A threonine at the end of a helix in cytidine deaminase, the target, sits against the CDR2 loop of the starting nanobody. The rest of the site runs along that helix and onto a nearby strand. All structures here are modelled, so read every effect on binding as a prediction.

Target sequence: MAETEPAETASDEELLELARAARTGAYAPYSSFRVGAALGTADGRVFTGANVENASMPAGVCAERVAVPQAIMAGATELMVIAVAGDGDGPCLPCGICRQVLYEFSPALRVLATGVSGATAEFVLEHDLLPNAFGPADLR

Starting nanobody: EVKLVESGGGLVQPGGSLRLSCAASGSDFSVPIMGWYRQTPGKQRDLVADISIGGNTDYGDSVKGRFTISRDNTKNTVYLQMNSLKPEDTAVYYCYGIYSGRGIYWGQGTQVTVSS

Numbering is sequential along each chain, with no antibody scheme. Substitutions are always in the binder, and each variant is compared with the reference, the best design so far.

## Variant 1

Ser100 goes to His and Gly101 to Ile in CDR3. Ser100 hydrogen-bonds to target Gln70 and the Thr48 backbone, while Gly101 pairs backbone to backbone with target Val46. Modelled with the target, this variant is seemingly a far weaker binder. No reliable pose emerges. Larger side chains may crowd the loop's approach to the strand.

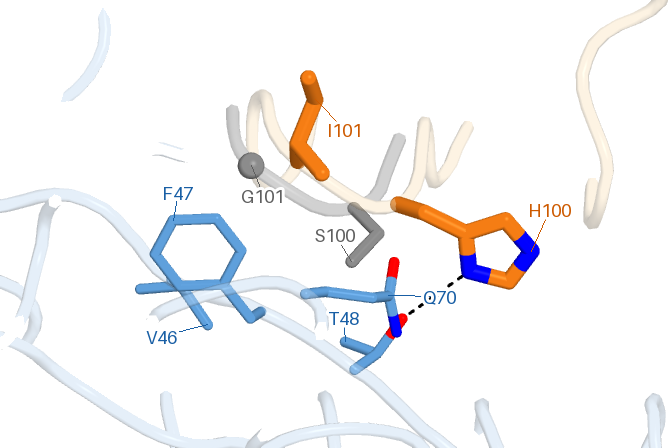
Ser100 to His and Gly101 to Ile near target Val46, Thr48 and Gln70, with old side chains gray, new ones orange and target residues blue. Here and below, any dashes link polar atoms that lie close in one sampled model; a bond that most other predictions lack is treated as absent in the text.

## Variant 2

Asp50 goes to Arg, Ser100 to Gly and Arg102 to Gly. CDR2's Asp50 hydrogen-bonds to target Thr24, Ser100 holds target Thr48 and Gln70, and Arg102 grazes target Val46. Predicted binding gets worse. The complex is too uncertain to read, but reversing a charge near target Arg20 and removing the serine hydroxyl are plausible costs.

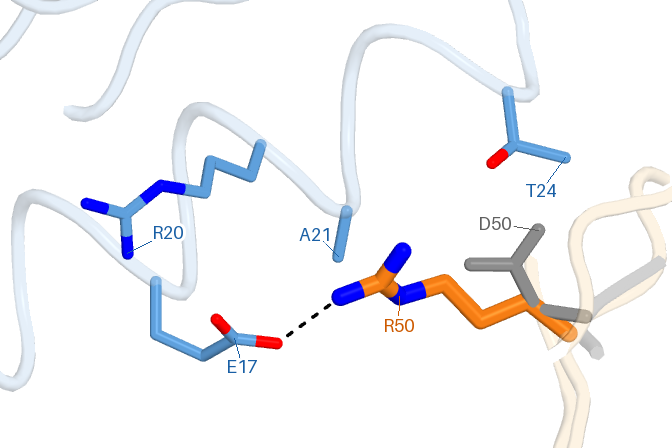
Asp50 to Arg near target Glu17, Arg20 and Thr24.

## Variant 3

Ile98 goes to Leu and Ile104 to Trp. Both CDR3 isoleucines rest on Leu18 of the target helix. With this pair, affinity will probably increase greatly.

Leu98 now reaches target Ala21 as well. Trp104 lies across target Glu14, Glu17, Leu18 and Ala21, hydrogen-bonding to Glu14, and binder Asp58 gains a salt bridge to target Arg20. Fuller coverage of the helix likely helps, though neither substitution is isolated. This becomes the reference.

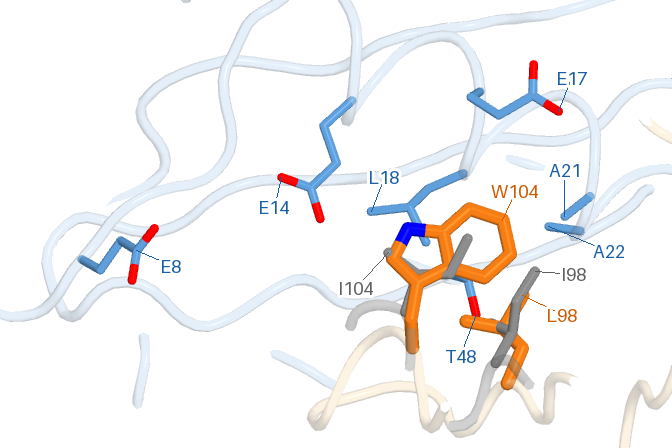
Ile98 to Leu and Ile104 to Trp beside target Glu14, Glu17, Leu18 and Ala21.

## Variant 4

Asp28 goes to Ser in CDR1, with Ser52 to Ala and Gly54 to Asn in CDR2. Only Ser52 has a steady contact, against target Thr24. The variant should bind more tightly than the reference.

Ala52 keeps that contact, Asn54 hydrogen-bonds to the target Gly25 backbone, and Ser28 stays free. Binder Asn56 adds a bond to the target Thr24 backbone and binder Tyr96 one to target Arg20, while Asp58 loses its bridge to target Arg34. Amides meeting exposed backbone at the helix end may explain the gain. All three substitutions carry forward.

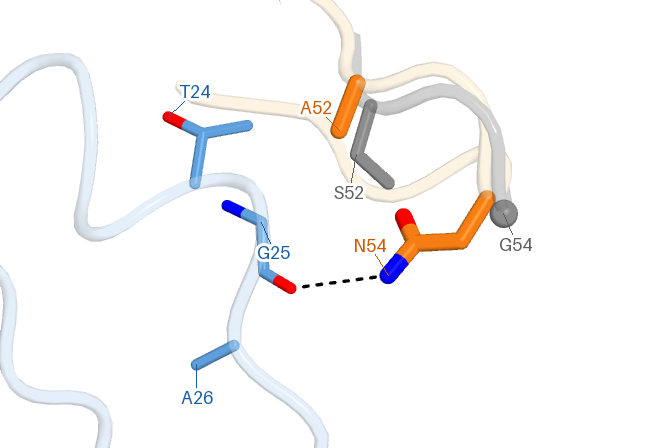
Ser52 to Ala and Gly54 to Asn beside target Thr24, Gly25 and Ala26.

## Variant 5

Asp50 goes to His, Leu98 to Tyr and Ser100 to Trp. Asp50 now engages target Arg20 as well as Thr24, Leu98 contacts target Leu18 and Ala21, and Ser100 holds target Thr48 and Gln70. In the model, this appears to be a much weaker binder. It finds no dependable placement, perhaps because rings crowd close-fitting positions while a salt bridge disappears.

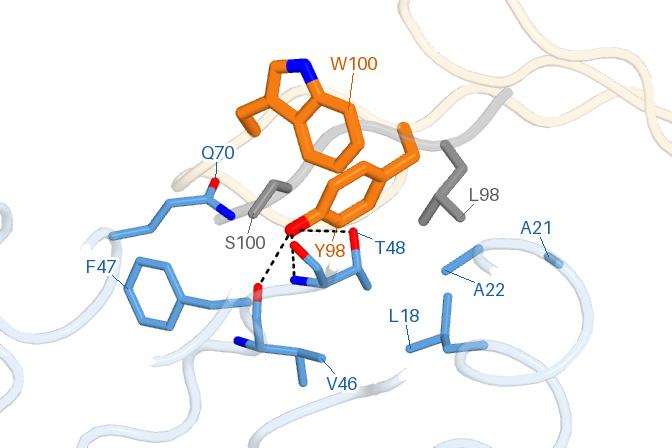
Leu98 to Tyr and Ser100 to Trp near target Leu18, Ala21, Thr48 and Gln70.

## Variant 6

Ile51 goes to His, Ser100 to Pro and Gly103 to Tyr. Ile51 brushes target Thr24, Ser100 bonds to target Thr48 and Gln70, and Gly103 has no lasting partner. Here, computed binding worsens, and the reference stays.

His51 remains marginal. Tyr103 hydrogen-bonds to target Glu14 and lies against Leu18 and Val46, but Pro100 hardly reaches the target, and Gly101 loses its backbone pairing. Proline has neither a hydroxyl nor a backbone NH, and the lost bonds probably outweigh the new packing.

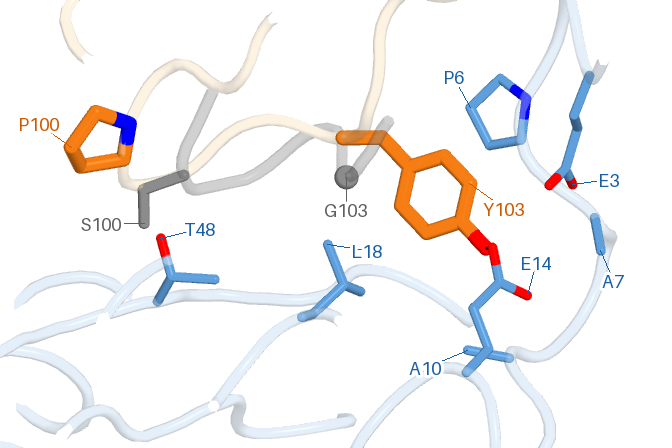
Ser100 to Pro and Gly103 to Tyr near target Glu14, Leu18 and Thr48.

## Variant 7

Asp50 goes to Met, Asn56 to Tyr and Gly101 to Tyr. Asp50 engages target Arg20 and Thr24, Asn56 bonds to the backbone of target Thr24 and Ala26, and Gly101 pairs with target Val46. Affinity is expected to decrease sharply. No trustworthy pose results. Polar anchors at both ends of the interface change together, so any could be responsible.

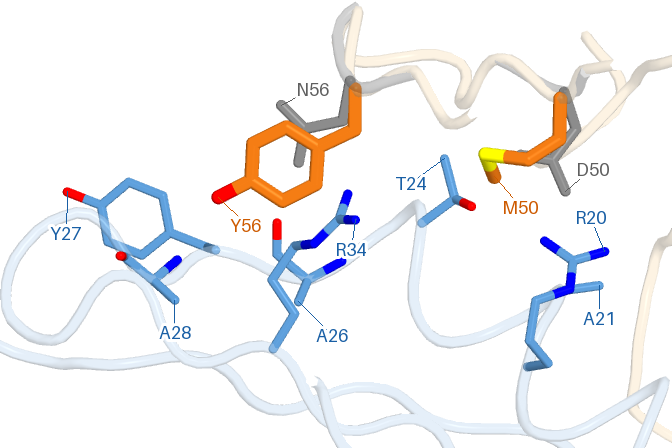
Asn56 to Tyr and Asp50 to Met, laid onto the reference pose near target Arg20, Thr24 and Ala26.

## Variant 8

Ala52 goes to Asp, Asp58 to Asn and Arg102 to Ser. Ala52 sits against target Thr24, Asp58 forms salt bridges with target Arg20 and Arg23, and Arg102 skims target Val46. This variant should bind far less tightly than the reference. Its placement is unresolved. Plausibly, it removes charge where arginines welcome it and adds charge where there is little room.

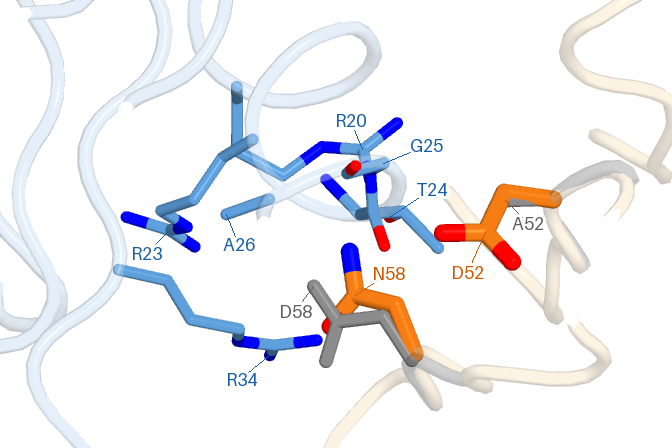
Asp58 to Asn and Ala52 to Asp, laid onto the reference pose near target Arg20, Arg23 and Thr24.

## Variant 9

Ala52 goes to Ser, Asn54 to Gly and Trp104 to Ile, restoring starting residues. They currently contact target Thr24, the Gly25 backbone and the Glu14 to Ala21 stretch, respectively. The modelled complex suggests a far weaker binder.

Ser52 still meets target Thr24, but Gly54 loses contact and Ile104 touches only target Leu18. Binder Asn56, Thr57 and Leu98 also shed interactions. The CDR2 and CDR3 patches seem to loosen together, so the cost cannot be assigned to one position.

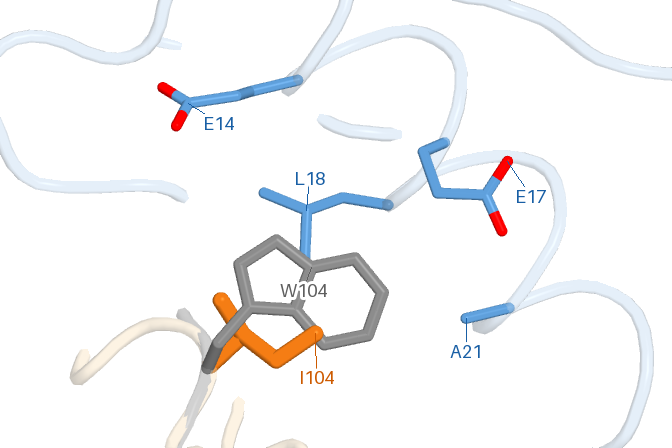
Trp104 to Ile beside target Glu14, Glu17, Leu18 and Ala21.

## Variant 10

Thr57 goes to Glu, Asp58 to Asn and Trp104 to Ser. The Thr57 backbone bonds to target Arg34, Asp58 bridges target Arg20 and Arg23, and Trp104 covers the helix around target Leu18. Predicted binding gets much worse.

The pose shifts, leaving all three new residues with glancing contacts. Binder Leu47, Asp50 and Tyr96 all lose target Arg20. The acid at 57 apparently cannot replace the one at 58, and serine offers Leu18 little nonpolar surface.

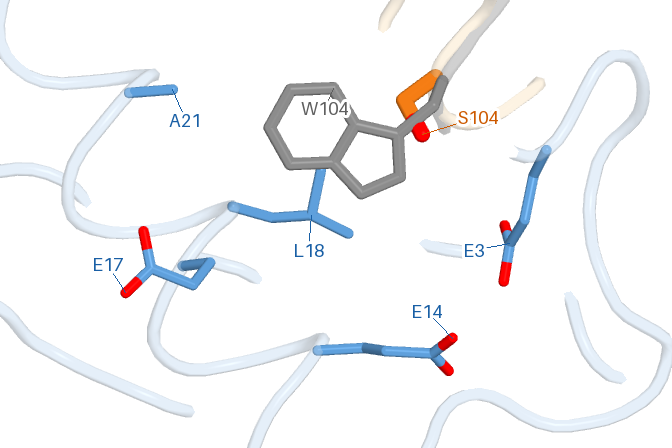
Trp104 to Ser near target Glu14, Glu17, Leu18 and Ala21.

## Variant 11

Ala52 goes to Gln and Asp58 to Gln, changing the contact with target Thr24 and the bridges to target Arg20 and Arg23. Affinity will probably fall steeply. The model settles on no convincing pose. Glutamine cannot form a salt bridge at 58 and may be too long for 52.

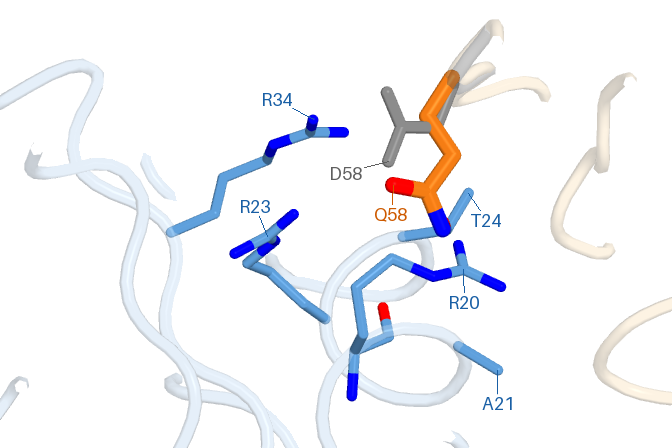
Asp58 to Gln, laid onto the reference pose near target Arg20, Arg23 and Arg34.

## Variant 12

Tyr96 goes to Phe, Tyr99 to Asn and Trp104 to Val, all in CDR3. Tyr96 hydrogen-bonds to target Arg20, Tyr99 has no steady partner, and Trp104 spans target Glu14 to Ala21. The variant should bind more tightly than the reference.

Phe96 now lies against target Leu18 and Ala21, Val104 touches Leu18, and Asn99 stays free. Asp58 regains target Arg34, while binder Ile33 loses target Ala22 and Thr57 loses its bond to Arg34. Phe96 may take over the nonpolar surface that tryptophan covered, making a small residue sufficient at 104. This is the new reference.

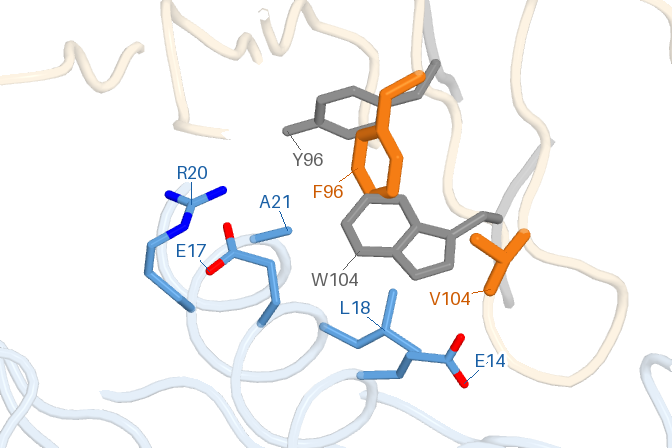
Trp104 to Val and Tyr96 to Phe beside target Leu18, Arg20 and Ala21.

## Variant 13

Pro32 goes to Tyr in CDR1, with Arg102 to Val and Val104 to Trp. Of these, only Val104 has a stable contact, with target Leu18. As modelled, the variant is seemingly no different as a binder, so the reference stands.

Tyr32 bonds to the target Ala22 backbone and rests on Ala22 and Gly25. Trp104 now meets target Ala10, Leu18 and Val46, and Val102 stays free. The contacts do not explain why the added surface brings no gain.

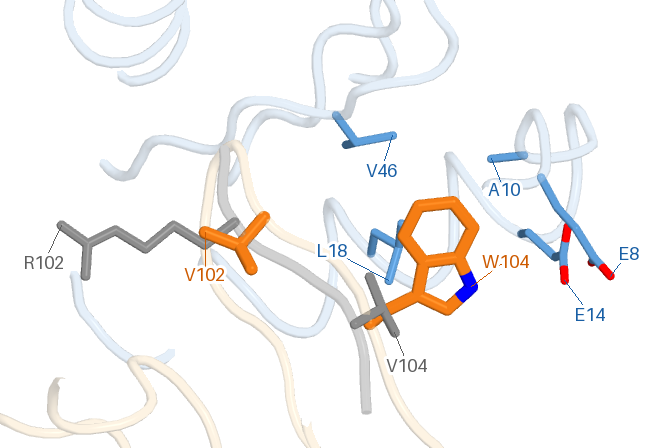
Val104 to Trp and Arg102 to Val near target Ala10, Leu18 and Val46.

## Variant 14

Ser30 goes to Glu, Pro32 to Tyr and Val104 to Trp. The two CDR1 residues lack steady partners, and Val104 touches target Leu18. Computed binding stays about where it was, and nothing carries forward.

Tyr32 and Trp104 repeat their contacts from the previous variant, while Glu30 finds none. The matching result suggests that positions 30 and 102 matter little here.

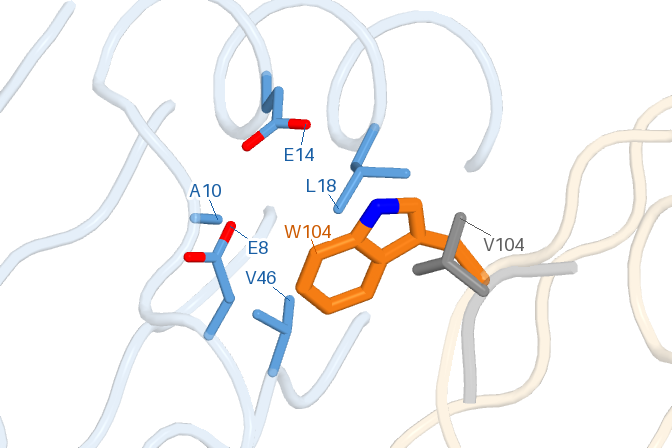
Val104 to Trp near target Ala10, Leu18 and Val46.

## Variant 15

Ser100 goes to His, Gly101 to Met and Val104 to Ile. The old residues engage target Thr48 and Gln70, the Val46 backbone, and Leu18, respectively. Affinity will probably decrease.

His100 bonds to target Thr48 through backbone and side chain, Met101 leans on target Gln70, and Ile104 keeps Leu18. However, the hydrogen bonds to target Gln70 and Val46 vanish, as do the Asp58 bridge to target Arg34 and the Leu98 contact with Leu18. The bulkier loop probably sits differently on the strand.

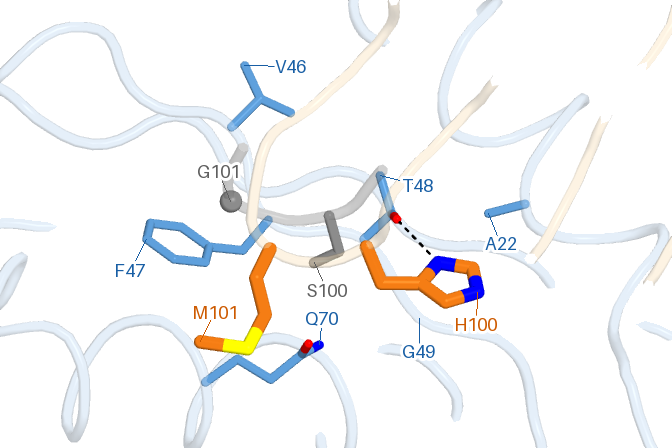
Ser100 to His and Gly101 to Met near target Val46, Thr48 and Gln70.

## What the target wants

The best design is variant 12, predicted to bind far better than the start, with a confidently modelled interface. It carries Ser28, Ala52, Asn54, Phe96, Leu98, Asn99 and Val104.

Final nanobody: EVKLVESGGGLVQPGGSLRLSCAASGSSFSVPIMGWYRQTPGKQRDLVADIAINGNTDYGDSVKGRFTISRDNTKNTVYLQMNSLKPEDTAVYYCFGLNSGRGVYWGQGTQVTVSS

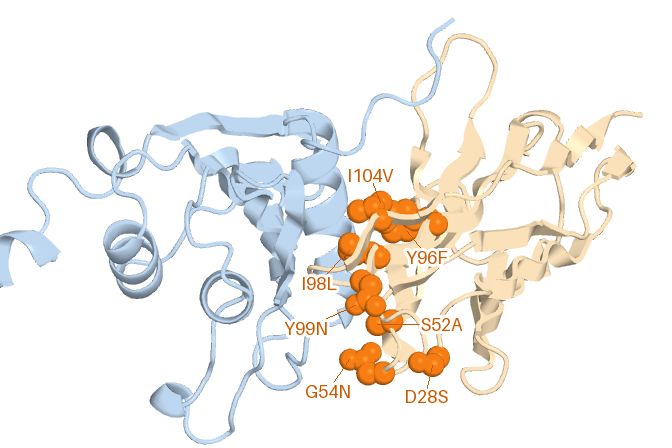
The final complex, with the target pale blue, the binder pale orange and side chains that differ from the start as orange spheres.

The predictions favor acids at binder positions 50 and 58, with Asp50 meeting target Arg20 and Thr24, and Asp58 meeting Arg20, Arg23 and Arg34. Framework residues Tyr37 and Leu47 also engage Arg20, and Tyr37 bonds to target Glu17. At the helix end, the models favor a small residue at 52 and asparagines at 54 and 56 to bond with the target backbone from Thr24 to Ala26.

The patch around target Leu18 and Ala21 suits nonpolar side chains at 96, 98 and 104, and with Phe96 present, valine appears sufficient at 104. Along the strand, the predictions favor Ser100 for target Thr48 and Gln70, and Gly101 for pairing with target Val46.

They argue against removing either acid, enlarging 52, or replacing the serine and glycine at 100 and 101, although each of those changes comes with other substitutions. Extra aromatic contacts at 32 and 104 bring no predicted gain over the final design.